Designing a small binder for the ribonuclease VapC

An arginine stood on a loop at the edge of this binding site, offering a positive charge and a long, flexible side chain beside a stretch of hydrophobic helix surface. It belonged to the target, ribonuclease VapC from an unclassified Candidatus Bathyarchaeota archaeon. Every structure here, and every gain or loss in binding, was a computational prediction that no experiment checked.

The target sequence: MGTKPSLLDTTVFIAAAFPREKHHKEGRSIITSVEEGVLGEPVITDYILDEVVTFVRKKVGAAASIEILDAMANSPRLRLVIVESRHFEAGLQIFRTYEGLSFTDAISVAVMRDLGIEVIYSFDSDFDGIPGIVRLTTV

The starting design, a 67-residue minibinder: VSEEEYDATEAAISQVLAEKLAKAANGEADDDDLDSIIYIKDWKAFRREAWEFDSPISRFKYPELYQ

Predicted structure:
Amino acid sequence: MGTKPSLLDTTVFIAAAFPREKHHKEGRSIITSVEEGVLGEPVITDYILDEVVTFVRKKVGAAASIEILDAMANSPRLRLVIVESRHFEAGLQIFRTYEGLSFTDAISVAVMRDLGIEVIYSFDSDFDGIPGIVRLTTV
Amino acid sequence: VSEEEYDATEAAISQVLAEKLAKAANGEADDDDLDSIIYIKDWKAFRREAWEFDSPISRFKYPELYQ
């Protein structure tokens, strides 16, 4: 029995990891649901992995950044998608169209469209204006 | 992750925290250093909670997560 496919945004991981984040409880709940298998194997991209690991390295340090890298890259509950040229090219068009998106967000939309994924877990409301994308903050 | 690996990572994180606290005590910390002190403390709390959540019960209940 399959689960509805989804992508997890950078904001979910950062919120879950740091108790003083505005959305910490929601982020923890989403990550707990991932670990319990409720979301199947939600997608992350290498761009999202980069943002999380780099943030943790800058804020906490090298040991912590390797710790989160290993957890995310090796989790059997996460599907790591490596950005390809077709995602990059589509992402450029999306980035030019939607001024509120970061480049990573635009790439995420490109990957979602390529894979037929409609659901993103994110605390960034700039995804709300994108046709075909449903943003959720809870499972 | 083994208890030994967990403890080694904890020690490395604590060393970074100690260095930043020493820098702050000497009046040498910038705003980024002071911000990092807060994030490091939060990460240590996160690590403790995540370690408890990755218990043997979780591995038994969800073996596919730990293959």

That arginine was the target's R20. The binder lay across the site mainly through its second helix, with D42 beside R20 and with Y39 and W43 against the target's F18. All substitutions were made in the binder, and each mutant was built on and compared with the current lead, initially the starting design.

The first mutant combined I38D and W43Y, and predicted affinity was essentially unchanged. The aspartate kept isoleucine's contact with the target's R20 and added a salt bridge. Tyrosine preserved tryptophan's hydrogen bond to the target's E67 and its packing on F18, V60 and A64, but no longer reached A17, V56 or I68. Gains and losses may have cancelled, and the starting design stayed.

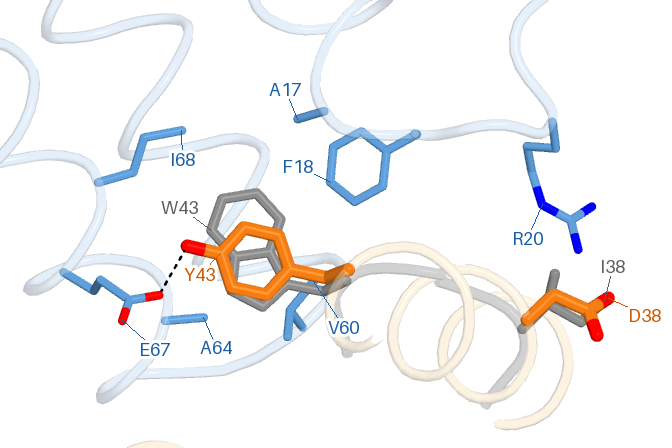
W43Y and I38D near the target's F18, R20 and E67, with old side chains in gray, new ones in orange and target residues in blue. Throughout, dashed lines are the polar contacts of just the one model drawn; the discussion ignores those that don't recur across predictions.

Next came D35K, Y39G and E64P, which together were strongly disfavored by the calculation. No reliable pose emerged, so only the old contacts offered clues. The binder's D35 had paired with the target's K59, which a lysine would tend to repel, and glycine removed the ring that had rested on the target's F18, F55 and K59. Loop position 64 had only grazed the target's P76.

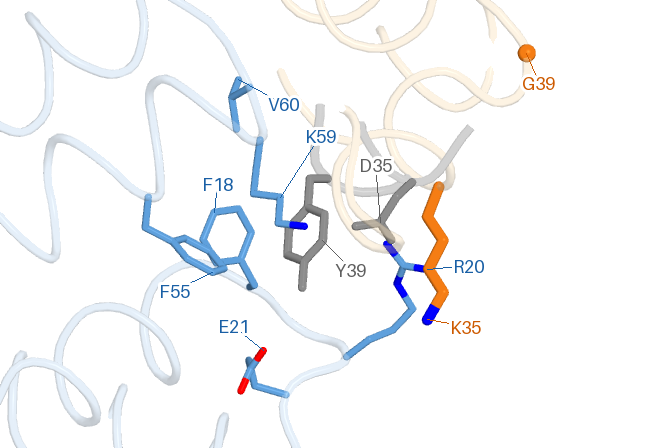
Y39G and D35K, overlaid on the earlier design's pose, near the target's F18, F55 and K59.

The mutant with I38G and K41E was expected to be a stronger binder and became the current lead. Position 38 traded side-chain packing on the target's R20 for a backbone hydrogen bond to it, while position 41 had no persistent contact before or after. The pose shifted: the binder's Y39 now touched R20, and D42 gained the target's F18 and a hydrogen bond to the R20 backbone. A closer fit against this loop may have helped, though neither substitution was tested alone.

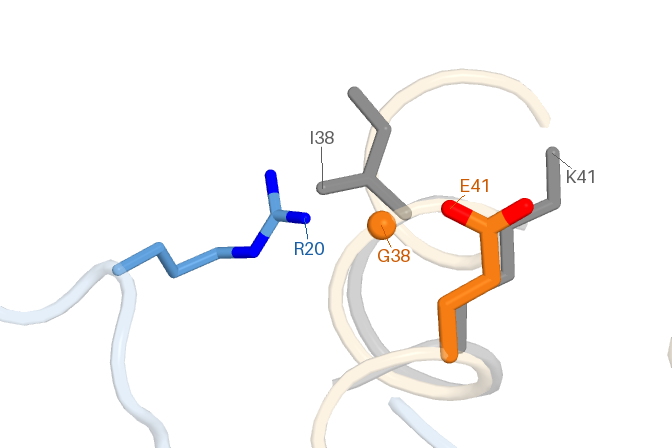
I38G and K41E with the target's R20.

With S36N, Y39M and F46Q, predicted affinity fell sharply, and the complex could not be modelled with confidence. In the lead, S36 had hydrogen-bonded to the backbone of the target's K59, and F46 had covered its A17. Y39 had both packed around the target's F18 and hydrogen-bonded to E21, a double role methionine would struggle to fill. Any of these changes could have contributed.

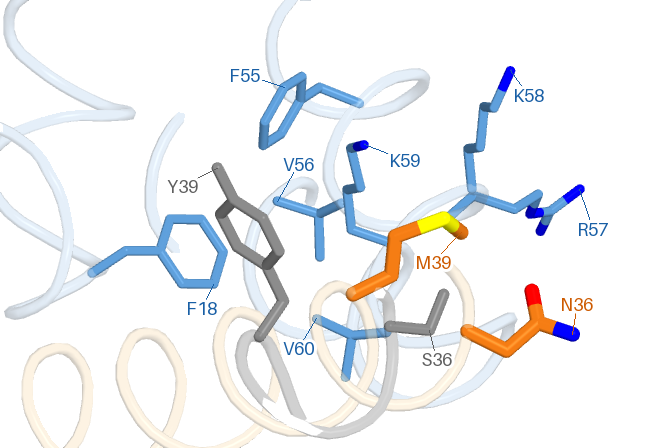
Y39M and S36N, overlaid on the earlier design's pose, near the target's F18, F55 and K59.

A45E scored level with the current lead and was not kept. The pose moved, but neither alanine nor glutamate at this second-helix position held a contact with the target, which probably left the new charge little to do.

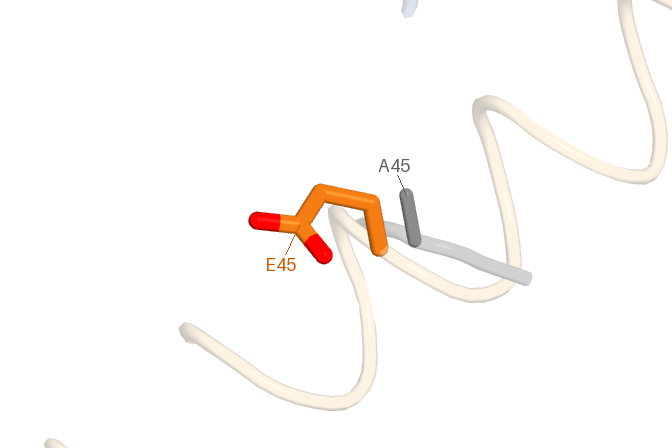
A45E, with no target residue close enough to be drawn.

Pairing I40V with W43Y also made no appreciable difference to predicted binding. Valine still lay against the target's V60, and tyrosine again kept the hydrogen bond to E67 while covering less surface than tryptophan. In a shifted pose, the binder's I13 reached the target's A64. The smaller side chains seemed tolerable, but the lead stood.

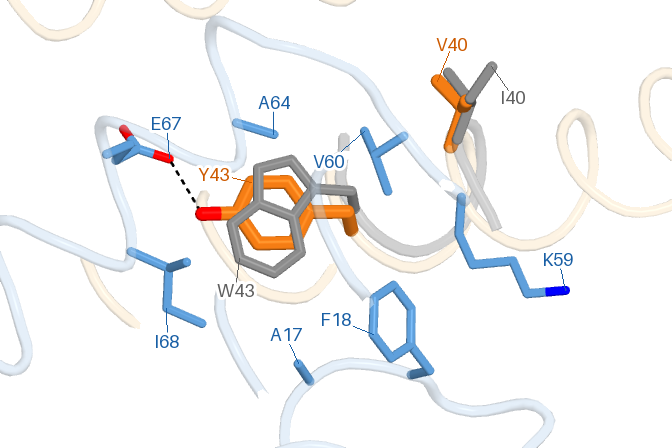
W43Y and I40V near the target's F18, V60, A64 and E67.

A mutant carrying W43Y, K61Y and Q67R was predicted to boost binding greatly, and all three were carried forward. In the third helix, a lysine with no lasting contact became a tyrosine lying on the target's I68 and A71. Y43 kept the bond to the target's E67 and this time also reached I68. The binder's terminal residue lost a faint contact with the target's E36, while its P56 gained the target's T32 and E35, and its I13 gained A64. Since W43Y had appeared in two neutral mutants, better seating of the third helix was a plausible explanation, but no substitution was isolated.

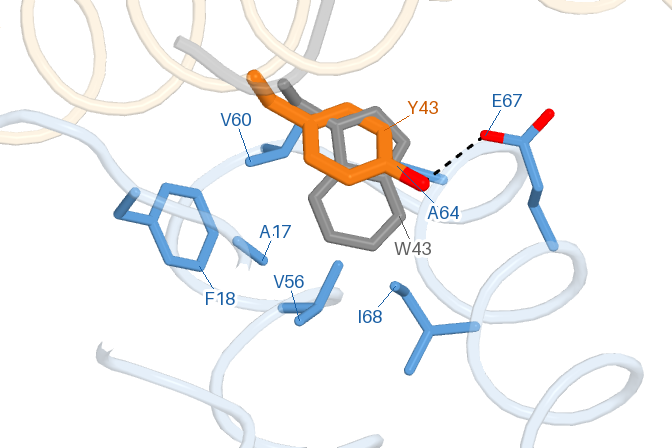
W43Y among the target's A17, F18, V56, V60, A64, E67 and I68.

Y61L raised predicted affinity further and gave a new lead. Leucine left the target's I68 and A71 and leaned on E67 instead. The binder's Y43 and P56 shed some contacts, but its F60 gained the target's M72. The smaller neighbor may have let that phenylalanine settle more deeply, although the contacts alone did not clearly explain the gain.

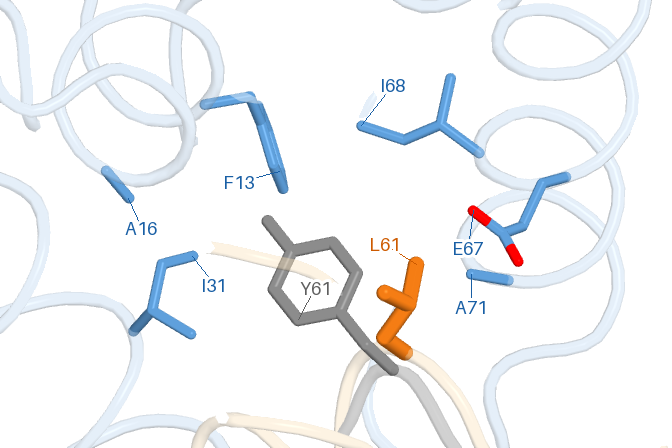
Y61L near the target's E67, I68 and A71.

D42Y was expected to be a weaker binder. Aspartate had formed a salt bridge with the target's R20 and a hydrogen bond to its backbone. Tyrosine still touched P19 and R20 but lost both polar interactions and the contact with F18, and the binder's G38 let go of R20 too. This loop appeared to need a small, charged partner more than a broad ring.

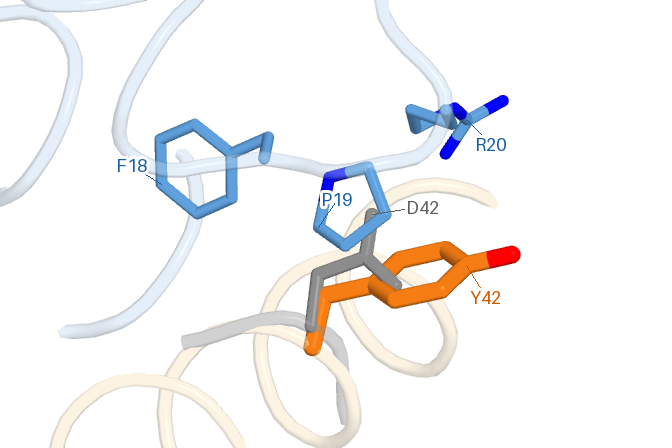
D42Y beside the target's F18, P19 and R20.

The combination of G38D, I40F and I57Y scored far below the current lead. Yet the binder's D38 and E41 both formed salt bridges with the target's R20, F40 reached K59 as well as V60, and Y57 added a hydrogen bond to the A16 backbone while staying on R28. The backbone bond from position 38 and the packing of Y39 on R20 disappeared. Those losses, or crowding by the rings, might have mattered, but the contacts did not account for so large a drop.

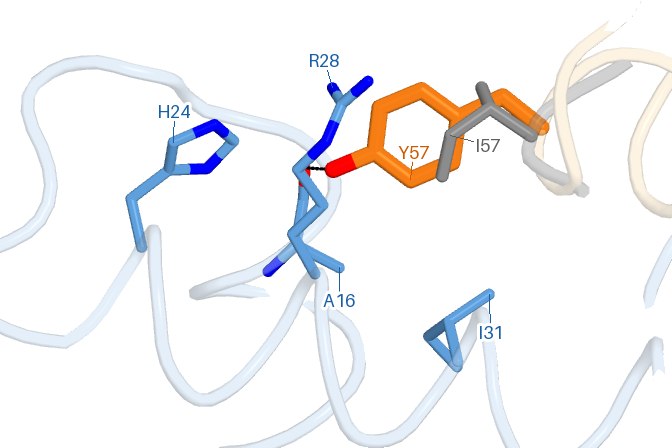
I57Y near the target's A16, H24, R28 and I31.

D42I, I57L and F60M together greatly diminished predicted binding and left no dependable pose. Isoleucine could not reproduce aspartate's polar bonds to the target's R20. The binder's I57 had rested on the target's R28, and its F60 on a patch formed by F13, I31, E35 and M72. Both ends of the interface were altered, so the cause could not be assigned.

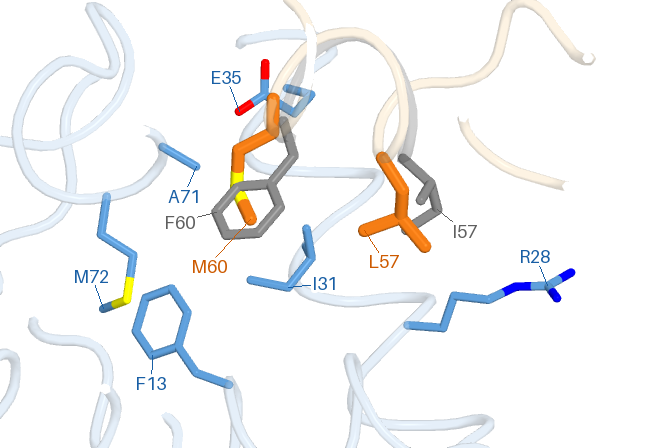
F60M and I57L near the target's F13, R28, I31, E35 and M72.

For G38N, the calculation showed no clear preference, and glycine was retained. Asparagine kept the backbone hydrogen bond to the target's R20 and added side-chain packing and hydrogen bonding. The binder's E41 also paired with R20, while Y39 lost touch with it. The arginine seemed to exchange partners without net benefit.

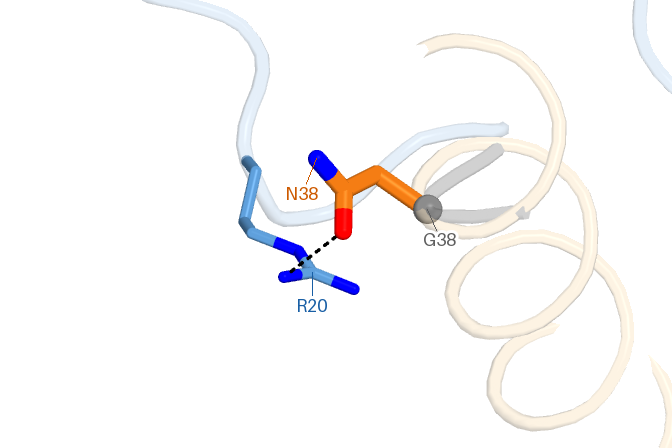
G38N beside the target's R20.

Predicted affinity decreased with F60L. Leucine kept contact with the target's E35 but lost F13, I31 and M72, and a new contact between the binder's P56 and E35 did not compensate. This hydrophobic patch apparently needed the reach and flat face of phenylalanine.

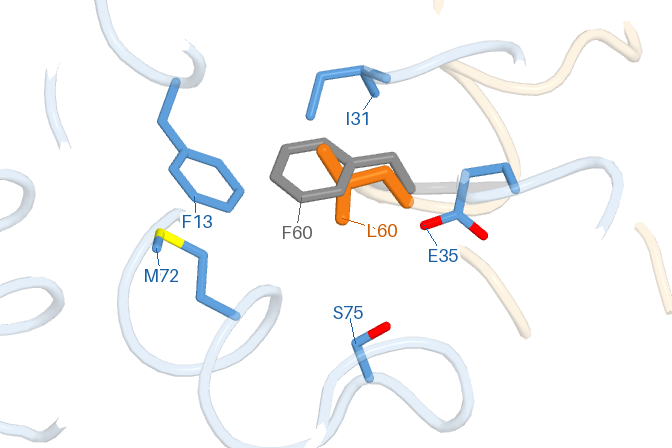
F60L near the target's F13, I31, E35 and M72.

D42L was heavily disfavored, and no trustworthy complex was obtained. Leucine is close to aspartate in shape but cannot supply its salt bridge or side-chain hydrogen bond to the target's R20. Together with D42Y, this single substitution suggested that the carboxylate itself was what counted.

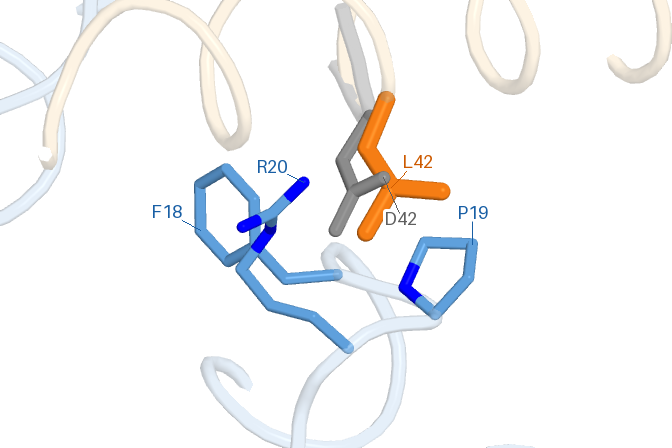
D42L, overlaid on the earlier design's pose, beside the target's F18, P19 and R20.

The mutant with T9V, I57F and F60L was expected to bind much more weakly. In the first helix, valine only brushed the target's A63, where threonine had packed. F57 moved from the target's R28 to A16, A17 and I31, while L60 left the phenylalanine's patch for A71. The binder's L61 and Y62 also lost their packing on the target's E67, suggesting a displaced third helix.

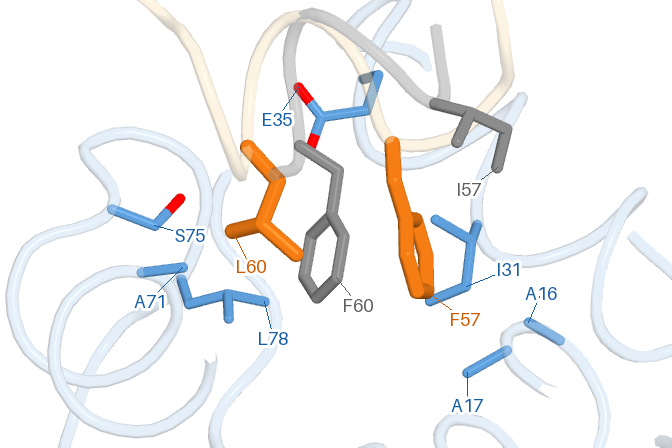
F60L and I57F near the target's A16, A17, I31 and A71.

S36D, G38L and F60L likewise scored well below the current lead, by a large margin. D36 exchanged a hydrogen bond to the backbone of the target's K59 for a salt bridge. L38 kept its backbone bond to the target's R20 and packed against it, and E41 paired with R20, but Y39 lost that contact. L60 again held only the target's E35. The drop exceeded that of F60L alone, so one or both companions probably added a cost despite their new contacts.

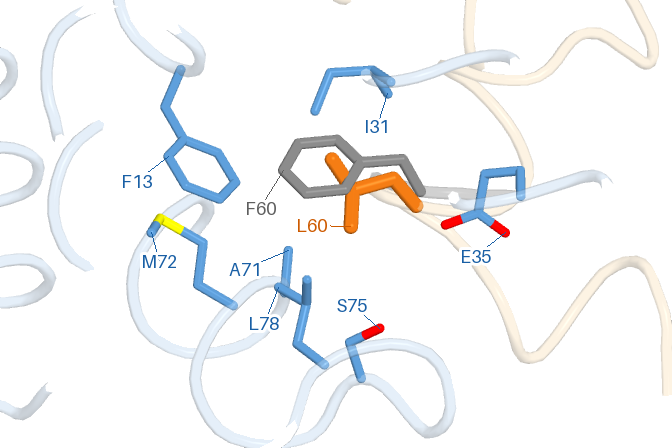
F60L near the target's F13, I31, E35 and M72.

Y43L with R47Y produced a steep decline in predicted affinity, and the binder could not be placed with any certainty. Both original residues had engaged the target's E67, Y43 by a hydrogen bond and R47 by a salt bridge. The substitutions removed the hydroxyl and the charge responsible, along with the ring that had covered the target's F18, V60 and A64.

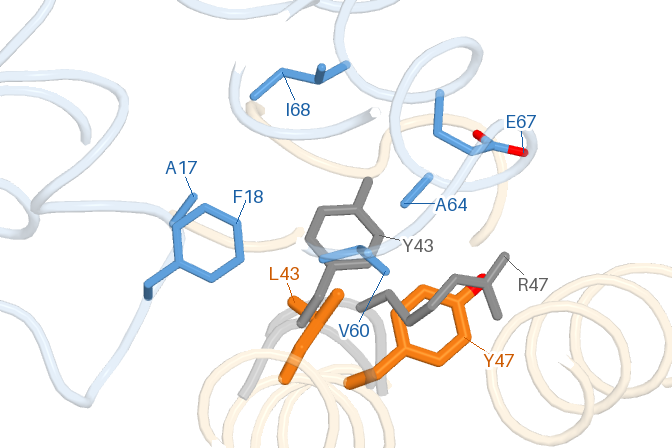
Y43L and R47Y near the target's F18, V60, A64 and E67.

R47Y alone was also predicted to diminish binding, though less severely. The salt bridge to the target's E67 gave way to a glancing contact, and the binder's T9, I13 and Y43 lost the target's A63, A64 and F18, respectively. New packing by the binder's F46 and P56 did not make up for this. The charge pair appeared to steady the helix, and the comparison implied that Y43L had carried its own penalty.

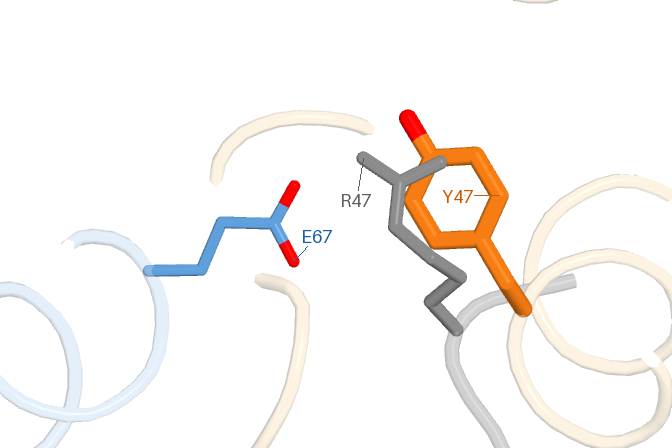
R47Y beside the target's E67.

The best design overall was therefore the lead obtained with Y61L. It differed from the start by I38G, K41E, W43Y, K61L and Q67R, and was predicted to bind far more strongly, with a confidently modelled interface.

The final sequence: VSEEEYDATEAAISQVLAEKLAKAANGEADDDDLDSIGYIEDYKAFRREAWEFDSPISRFLYPELYR

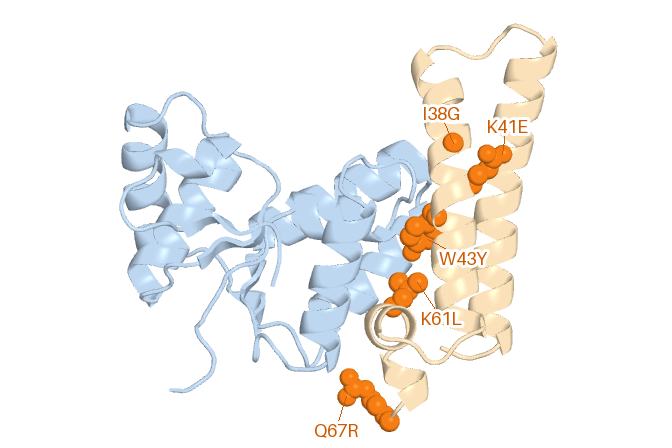
The whole final complex, with the target in pale blue, the binder in pale orange and side chains that differ from the start as orange spheres.

For this target, the predictions most clearly favored three binder residues: aspartate at 42 for the target's R20, arginine at 47 for its E67, and phenylalanine at 60 for the patch around its F13, I31 and M72. At binder position 43 they favored an aromatic ring able to hydrogen-bond to the target's E67, and at 61 leucine over tyrosine. Glycine and asparagine served equally at 38, and 45 tolerated an added charge. The binder's Y39 on the target's F18, D35 and S36 at its K59, and I57 on its R28 also looked worth keeping, though they were changed only in combinations.

The calculations argued against hydrophobic replacements at 42, a smaller aliphatic side chain at 60, and losing the positive charge at 47. They also gave no reason to add contacts for their own sake, since extra salt bridges around the target's R20 and K59 never came with a predicted gain.